# Shaping a minibinder against a PspA/IM30 family protein

The starting design is a 67-residue minibinder that lays two helices against the helices of its target, a PspA/IM30 family protein from Planctomycetota.

Target sequence: MSTSDVRNIDSLQRLRTGVLSMADSWEKTLQEIRISIHRADQYFGDEVPRYWRHQTELAERELTEAKDNLQQKQSSARAGDRVSALEAQKRVAAAKARLDLCRDRYRTAKSLAIEIRHQCDELLGPLADMTEHSDNLLPAAALKLGTLLEWLHRYADAAQLPVSPDEAFASPTGPPSDPPPDPPASDAP

Starting design: SEEAAEKLREDVKEAIRQLPDGEITAKEFREKVAEPLEKFQEAIFEELDEVFEELEEELRENYGIDA

This is the structural model for those sequences.
Amino acid sequence: MSTSDVRNIDSLQRLRTGVLSMADSWEKTLQEIRISIHRADQYFGDEVPRYWRHQTELAERELTEAKDNLQQKQSSARAGDRVSALEAQKRVAAAKARLDLCRDRYRTAKSLAIEIRHQCDELLGPLADMTEHSDNLLPAAALKLGTLLEWLHRYADAAQLPVSPDEAFASPTGPPSDPPPDPPASDAP
Amino acid sequence: SEEAAEKLREDVKEAIRQLPDGEITAKEFREKVAEPLEKFQEAIFEELDEVFEELEEELRENYGIDA
């Protein structure tokens, strides 16, 4: 086996190693993307709407408390209570504004959650297609290369065996090879 | 394909970052993920085709083997 043949086998081995490394990198990248999409779906689908629902509940409580406080201040005839009634009116206005904001944010969050789920589901098909290719195509390519390398290694090893006429006739020509019964090399050359 | 994989990861991260600020819609988010995903797939298949073309050429030239 020549030096050129040894270099070519090493080149094919590096190519096979590269294909396997690429398959591993491809699979890891797709899994990272799938995880990222799932986390986005969980965050916008569950966490954000839950946050704004809670904020809405808090804002409803504050508005109720502000309205009760205003009613209490308005029932007093004292002059100091008129100033307090103005501050209570400001508190009610602020509570209404906050509640309106929270309700709008909750409504928007629920709408986004539905749409994000739909758009994430639309991505599952392409990701599954790419995952199928990673699981089937790249390992099949690596298997083909491995088979070729096994054949090339057998050729290299056979070329280094001590030569005998019977063994040379038994090389892969098909099943079964009949070795000649006559002694080889009864005549010189 | 390493470069394409890095671009895919960065584009997905950026698209996820833009959603809370309202800079993009959910459909725009999907498009911002789908486009680099398709580009990554194209890059991988192109690289794979090049690998098999190199293998086929090496086998033909050095070993006389047709793929």

The binder's first helix rests on target Ile33, Ala40 and Phe44, with polar links to Ser25, Thr29 and Glu32. Its longer second helix follows a largely hydrophobic strip from target Ile116 past Trp26 and Met130 to Leu152.

None of these binders was made or tested; all structures and outcomes are predictions. Each round changes the parent, meaning the best design so far.

## Round 1: A26S/Q41R

Problem: Would replacing the parent with A26S/Q41R improve predicted binding?

Solution: No, it is a large setback. In the parent's second helix, Ala26 sits against target Glu115 and Ile116, and Gln41 against target Met130. The variant has no reliable placement. Serine may be too polar beside Ile116, or arginine ill-suited beside Met130, but their effects cannot be separated. The parent stays.

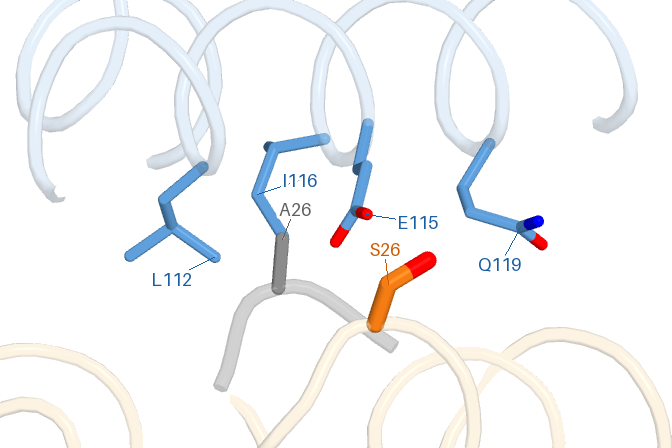
A26S near target Glu115 and Ile116, with the old side chain gray, the new one orange and target residues blue. In every panel, a dashed line is a polar contact in that particular model; only those that persist from model to model count as bonds in the text.

## Round 2: I44P/E58I

Problem: Describe how I44P/E58I is predicted to bind compared with the parent.

Solution: It is predicted to bind far more weakly. Binder Ile44 lies against target Met22 and Trp26, while binder Glu58 only grazes target Asn8, Ser11 and Leu12. The new contacts are uncertain, but a mid-helix proline removes a backbone hydrogen bond and could distort the binding face. Neither change is kept.

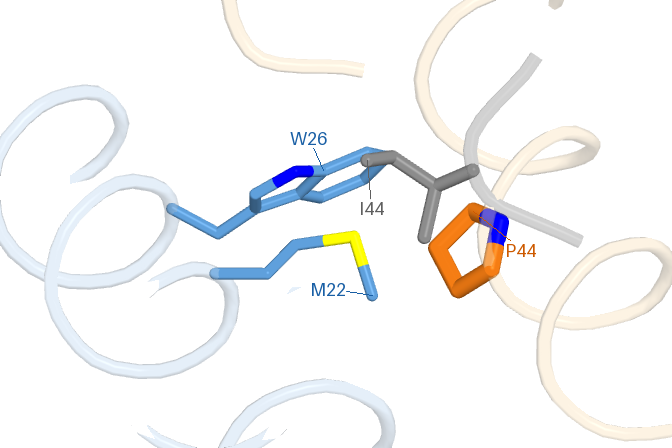
I44P beside target Met22 and Trp26.

## Round 3: E47Q/E58W

Problem: What is the expected affinity change for E47Q/E58W?

Solution: A decrease. The binder's second helix loses negative charge at Glu47, which meets target Met22, and at the lightly engaged Glu58. No dependable complex emerges, so the contacts cannot show whether lost charge or tryptophan's bulk is responsible. The parent stands.

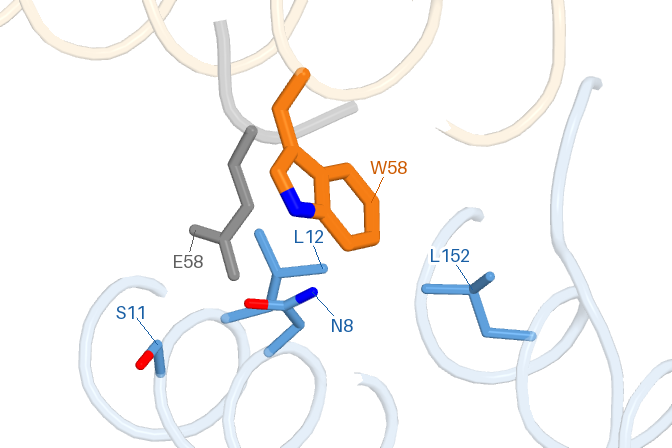
E58W near target Asn8, Ser11 and Leu12.

## Round 4: Q41M/I44M

Problem: Is modelled binding better after Q41M/I44M, or not?

Solution: Not better; it is about unchanged. Binder Met41 meets target Met130 as glutamine does. Binder Met44 keeps isoleucine's contact with target Trp26 but loses Met22. Flexible, nonpolar methionine seems acceptable at both sites, but the pair is not adopted.

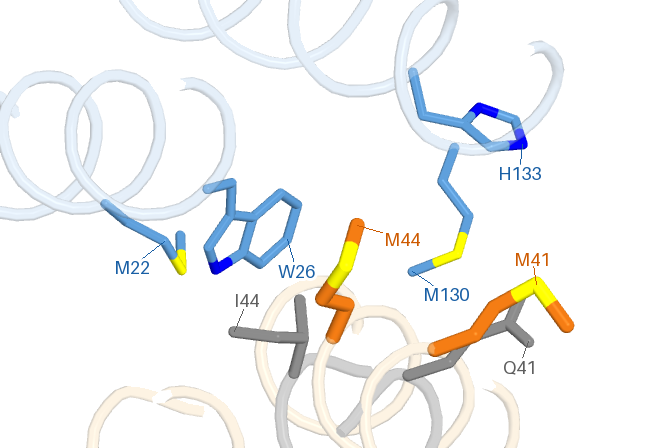
Q41M/I44M with target Met22, Trp26, Met130 and His133.

## Round 5: R9S/L37D

Problem: Could you check whether R9S/L37D gives the target a stronger predicted partner?

Solution: No, a much weaker one. Arg9, in the binder's first helix, hydrogen-bonds to target Thr29 and forms a salt bridge with Glu32. Binder Leu37 nestles against target Leu127 and Met130. The variant cannot be placed with confidence, but serine cannot supply that salt bridge, and aspartate would probably bury a charge among nonpolar side chains. Both are dropped.

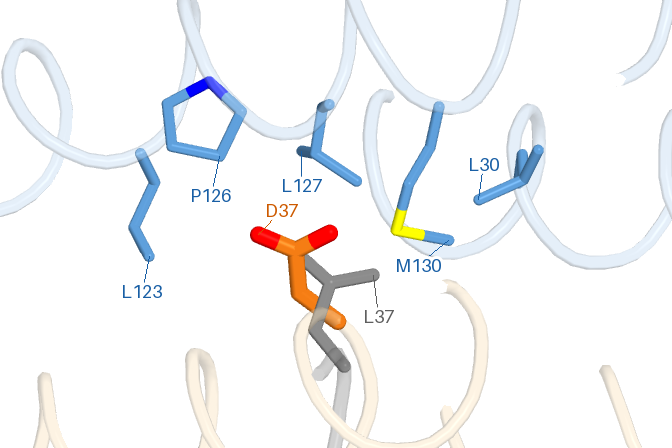
L37D among target Leu30, Leu127 and Met130.

## Round 6: L8K/I44E

Problem: Would swapping the parent for L8K/I44E improve computed binding?

Solution: No, it is a severe setback. Binder Leu8 covers target Ile33, and binder Ile44 covers target Met22 and Trp26. The variant's contacts are unresolved. Both changes bring charge to hydrophobic patches, where shedding water is likely costly. The parent remains.

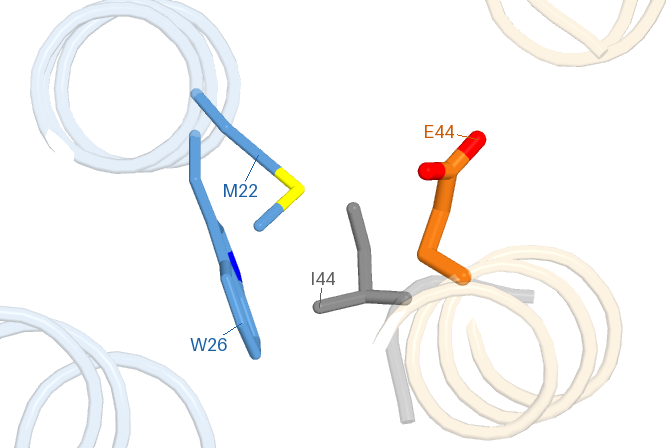
I44E overlaid on the parent's pose, beside target Met22 and Trp26.

## Round 7: A26P/F45L

Problem: How is A26P/F45L expected to bind relative to the parent?

Solution: More tightly, by prediction. Binder Pro26 keeps alanine's contacts with target Glu115 and Ile116 and adds Leu112. It sits near the start of the second helix, where proline is more easily accommodated than mid-helix. Binder Leu45 gives up phenylalanine's contacts with target Trp26 and His133 and merely brushes Leu137.

Elsewhere, binder Gln41 gains a hydrogen bond to target His133, binder Leu55 trades target Leu15 for Leu148, and binder Tyr63 reaches target Tyr155. Either change could underlie the gain. This variant becomes the parent.

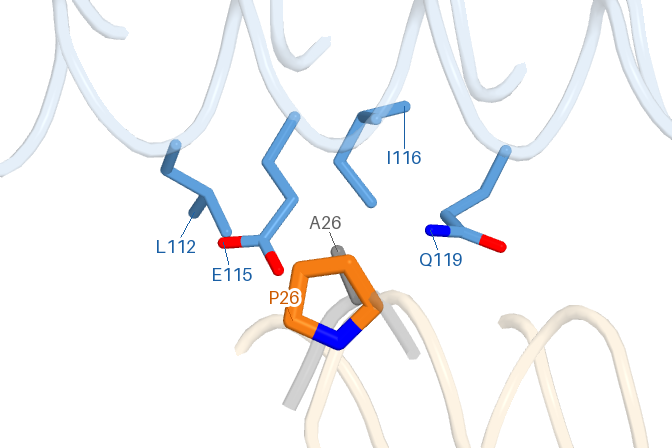
A26P with target Leu112, Glu115, Ile116 and Gln119.

## Round 8: L55F/Y63F

Problem: What affinity change is expected for L55F/Y63F?

Solution: An increase. Late in the binder's second helix, Phe55 retains leucine's contacts with target Leu12, Leu145 and Leu148 and adds Leu15 and Leu149. The larger ring plausibly fills this leucine-lined hollow better. Binder Phe63, lacking tyrosine's hydroxyl, keeps target Leu152 and exchanges Tyr155 for Asp5, Asn8 and Ile9.

Neighboring contacts also shift, with binder Leu48 reaching target Val19 and binder Val51 leaving target Leu15. The credit belongs to the pair, and both changes carry forward.

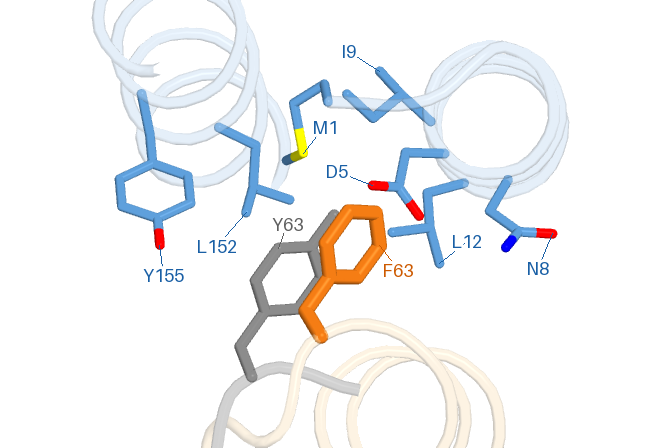
Y63F among target Asp5, Asn8, Ile9, Leu152 and Tyr155.

## Round 9: P26I/I65A

Problem: Is predicted binding better after P26I/I65A, or not?

Solution: It is far worse. Binder Pro26 fits against target Leu112, Glu115 and Ile116, while Ile65, in the binder's closing loop, leans on target Trp151. No trustworthy arrangement emerges. Branched isoleucine may fit the helix start poorly, and alanine may be too short to reach the tryptophan. The parent stays.

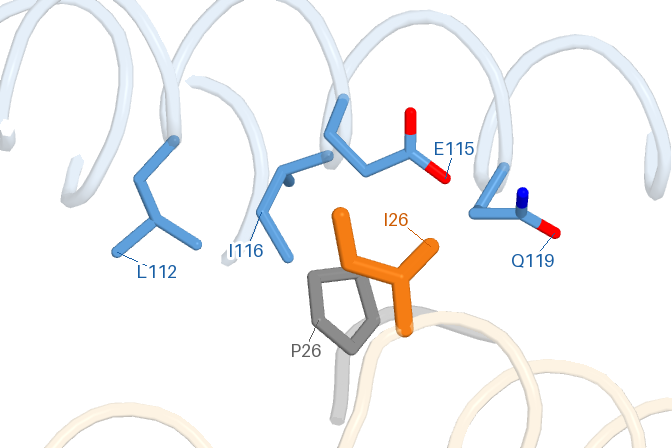
P26I overlaid on the parent's pose, near target Leu112, Glu115 and Ile116.

## Round 10: P26E/F52I

Problem: Is P26E/F52I predicted to give the target a stronger partner?

Solution: No, a far weaker one. Glutamate replacing binder Pro26 could be repelled by target Glu115. Isoleucine removes the ring that binder Phe52 lays across target Ala141, Lys144 and Leu145. Without a reliable model of the complex, both explanations are tentative. Neither change is retained.

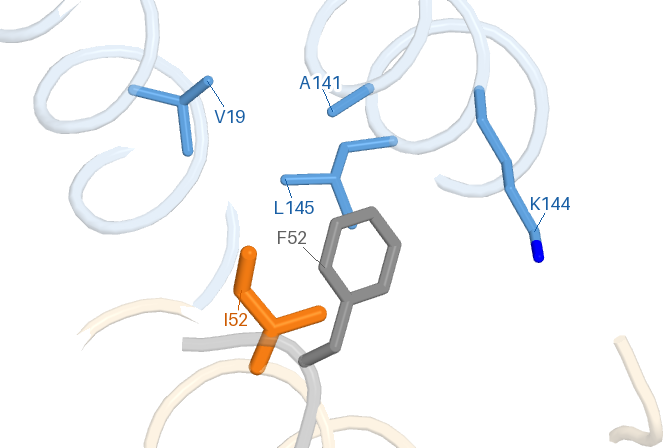
F52I overlaid on the parent's pose, near target Ala141, Lys144 and Leu145.

## Round 11: R9A/L19F

Problem: Would exchanging the parent for R9A/L19F improve expected binding?

Solution: No, it is a major step back. Alanine cannot make binder Arg9's polar links to target Thr29 and Glu32. Further along the first helix, Leu19 touches target Phe44 and Ile116, which phenylalanine might crowd. The variant's placement is too uncertain to confirm this, and the parent holds.

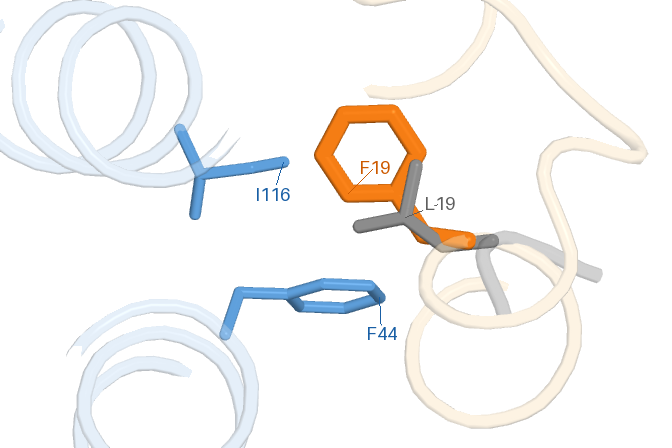
L19F overlaid on the parent's pose, beside target Phe44 and Ile116.

## Round 12: L19I/F55L

Problem: Describe the modelled binding of L19I/F55L compared with the parent.

Solution: It binds much more weakly in the model. Binder Ile19 keeps target Phe44 and Ile116 and adds Leu112. Binder Leu55, however, retains only Leu145 from the target's leucine cluster, and binder Leu48 loses target Val19 and Ala141. This suggests that the ring at 55 matters, although isoleucine at 19 may carry its own cost. The parent is kept.

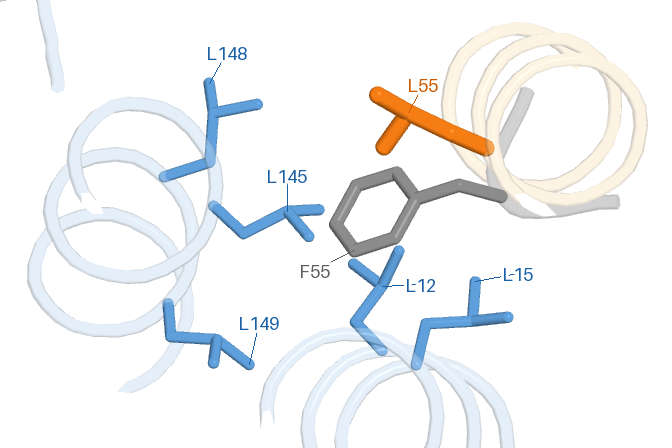
F55L among target Leu12, Leu15, Leu145, Leu148 and Leu149.

## Round 13: L37F/L45Q

Problem: How is affinity expected to change with L37F/L45Q?

Solution: A large decrease is expected. Binder Phe37 keeps target Leu127 and Met130 and adds Leu30 and Pro126, while binder Gln45, like leucine, only skims target His133. Meanwhile binder Phe40 loses target Met130, and binder Leu48 loses target Val19. The added ring may disturb the wider fit, though glutamine could contribute too. Both are discarded.

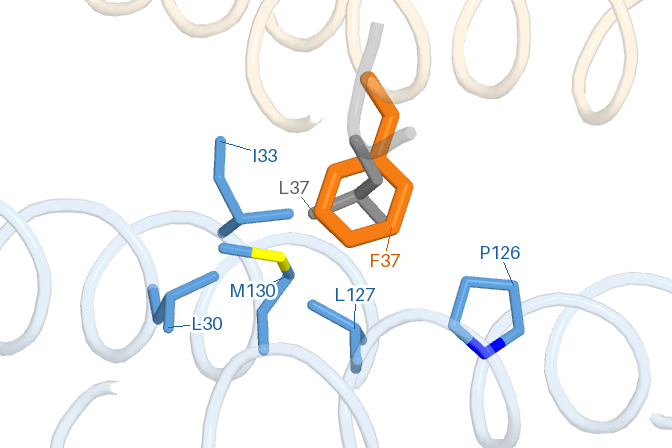
L37F with target Leu30, Pro126, Leu127 and Met130.

## Round 14: L48F/F52H

Problem: Is computed binding better after L48F/F52H, or not?

Solution: No better; it is roughly the same. Binder Phe48 keeps target Leu137 and Ala141 but loses Val19 and Leu138. Binder His52 gives up phenylalanine's hold on target Ala141, Lys144 and Leu145 and finds no lasting partner. A new hydrogen bond from binder Glu58 to target Ser11, and contact between binder Leu59 and target Leu148, may compensate. The parent stays.

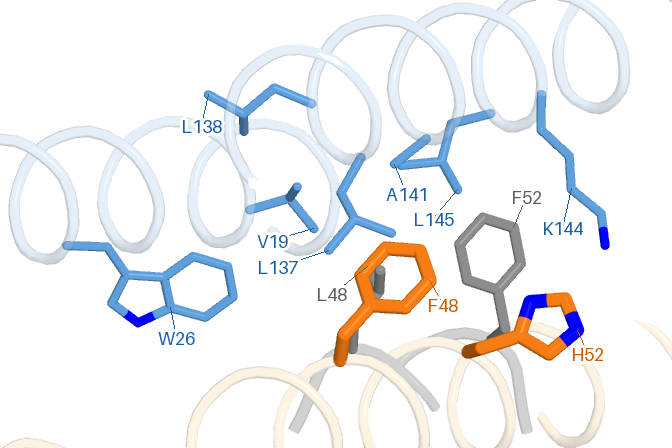
L48F/F52H near target Val19, Leu137, Ala141 and Leu145.

## Round 15: P20V/Q41E

Problem: Could you check whether P20V/Q41E makes a stronger predicted partner than the parent?

Solution: Yes, a stronger one. At the end of the binder's first helix, Val20 keeps proline's contact with target Phe44 and adds Tyr43. Binder Glu41 still meets target Met130, adds Trp26 and hydrogen-bonds to His133, a bond glutamine also shows in round 7. Valine may cover the aromatic patch better, and a carboxylate may suit histidine better, but neither effect is isolated. Both changes are kept.

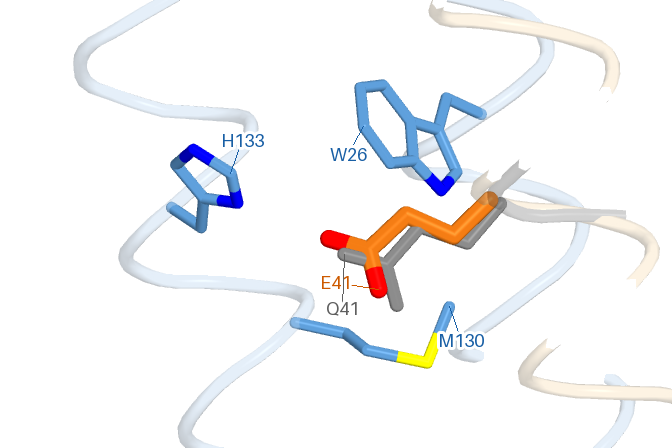
Q41E with target Trp26, Met130 and His133.

## The resulting design

The best design carries P20V/A26P/Q41E/F45L/L55F/Y63F. It is predicted to bind far better than the start, with a confidently modelled interface.

Final design: SEEAAEKLREDVKEAIRQLVDGEITPKEFREKVAEPLEKFEEAILEELDEVFEEFEEELRENFGIDA

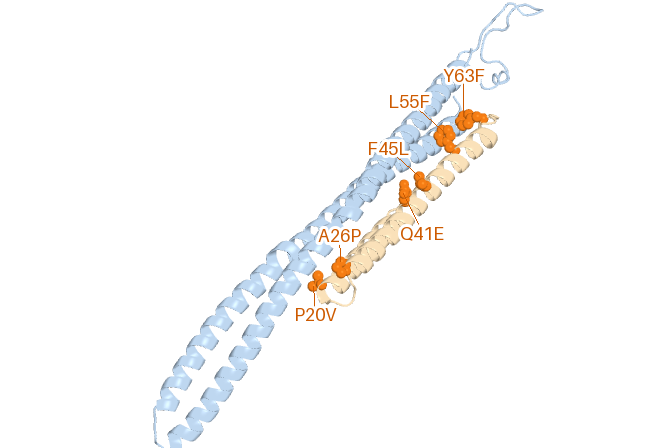
The final complex, with the target pale blue, the binder pale orange and side chains that differ from the start as orange spheres.

## What this target wants

The predictions favor a long hydrophobic binder face, built from Leu8, Val12 and Leu19 on the first helix and Val33, Leu37, Phe40 and Ile44 on the second. They also favor Val20 against target Tyr43 and Phe44, compact Pro26 beside target Leu112, aromatic Phe55 in the target's leucine cluster, and Phe63 by target Ile9 and Leu152.

Favored polar residues have specific partners: binder Glu2 with target Ser25, Arg9 with target Thr29 and Glu32, Arg30 with target Gln119, and Glu41 with target His133. Binder positions 41 and 44 tolerate methionine together, and L48F/F52H is also tolerated.

Because the changes come in pairs, single-position lessons remain inferences. The predictions discourage charge at binder positions 8, 37 and 44, proline in mid-helix, replacing Arg9 or Pro26, shrinking Phe55 or Ile65, and phenylalanine at 19 or 37. They favor added bulk only where the surrounding interface can accommodate it.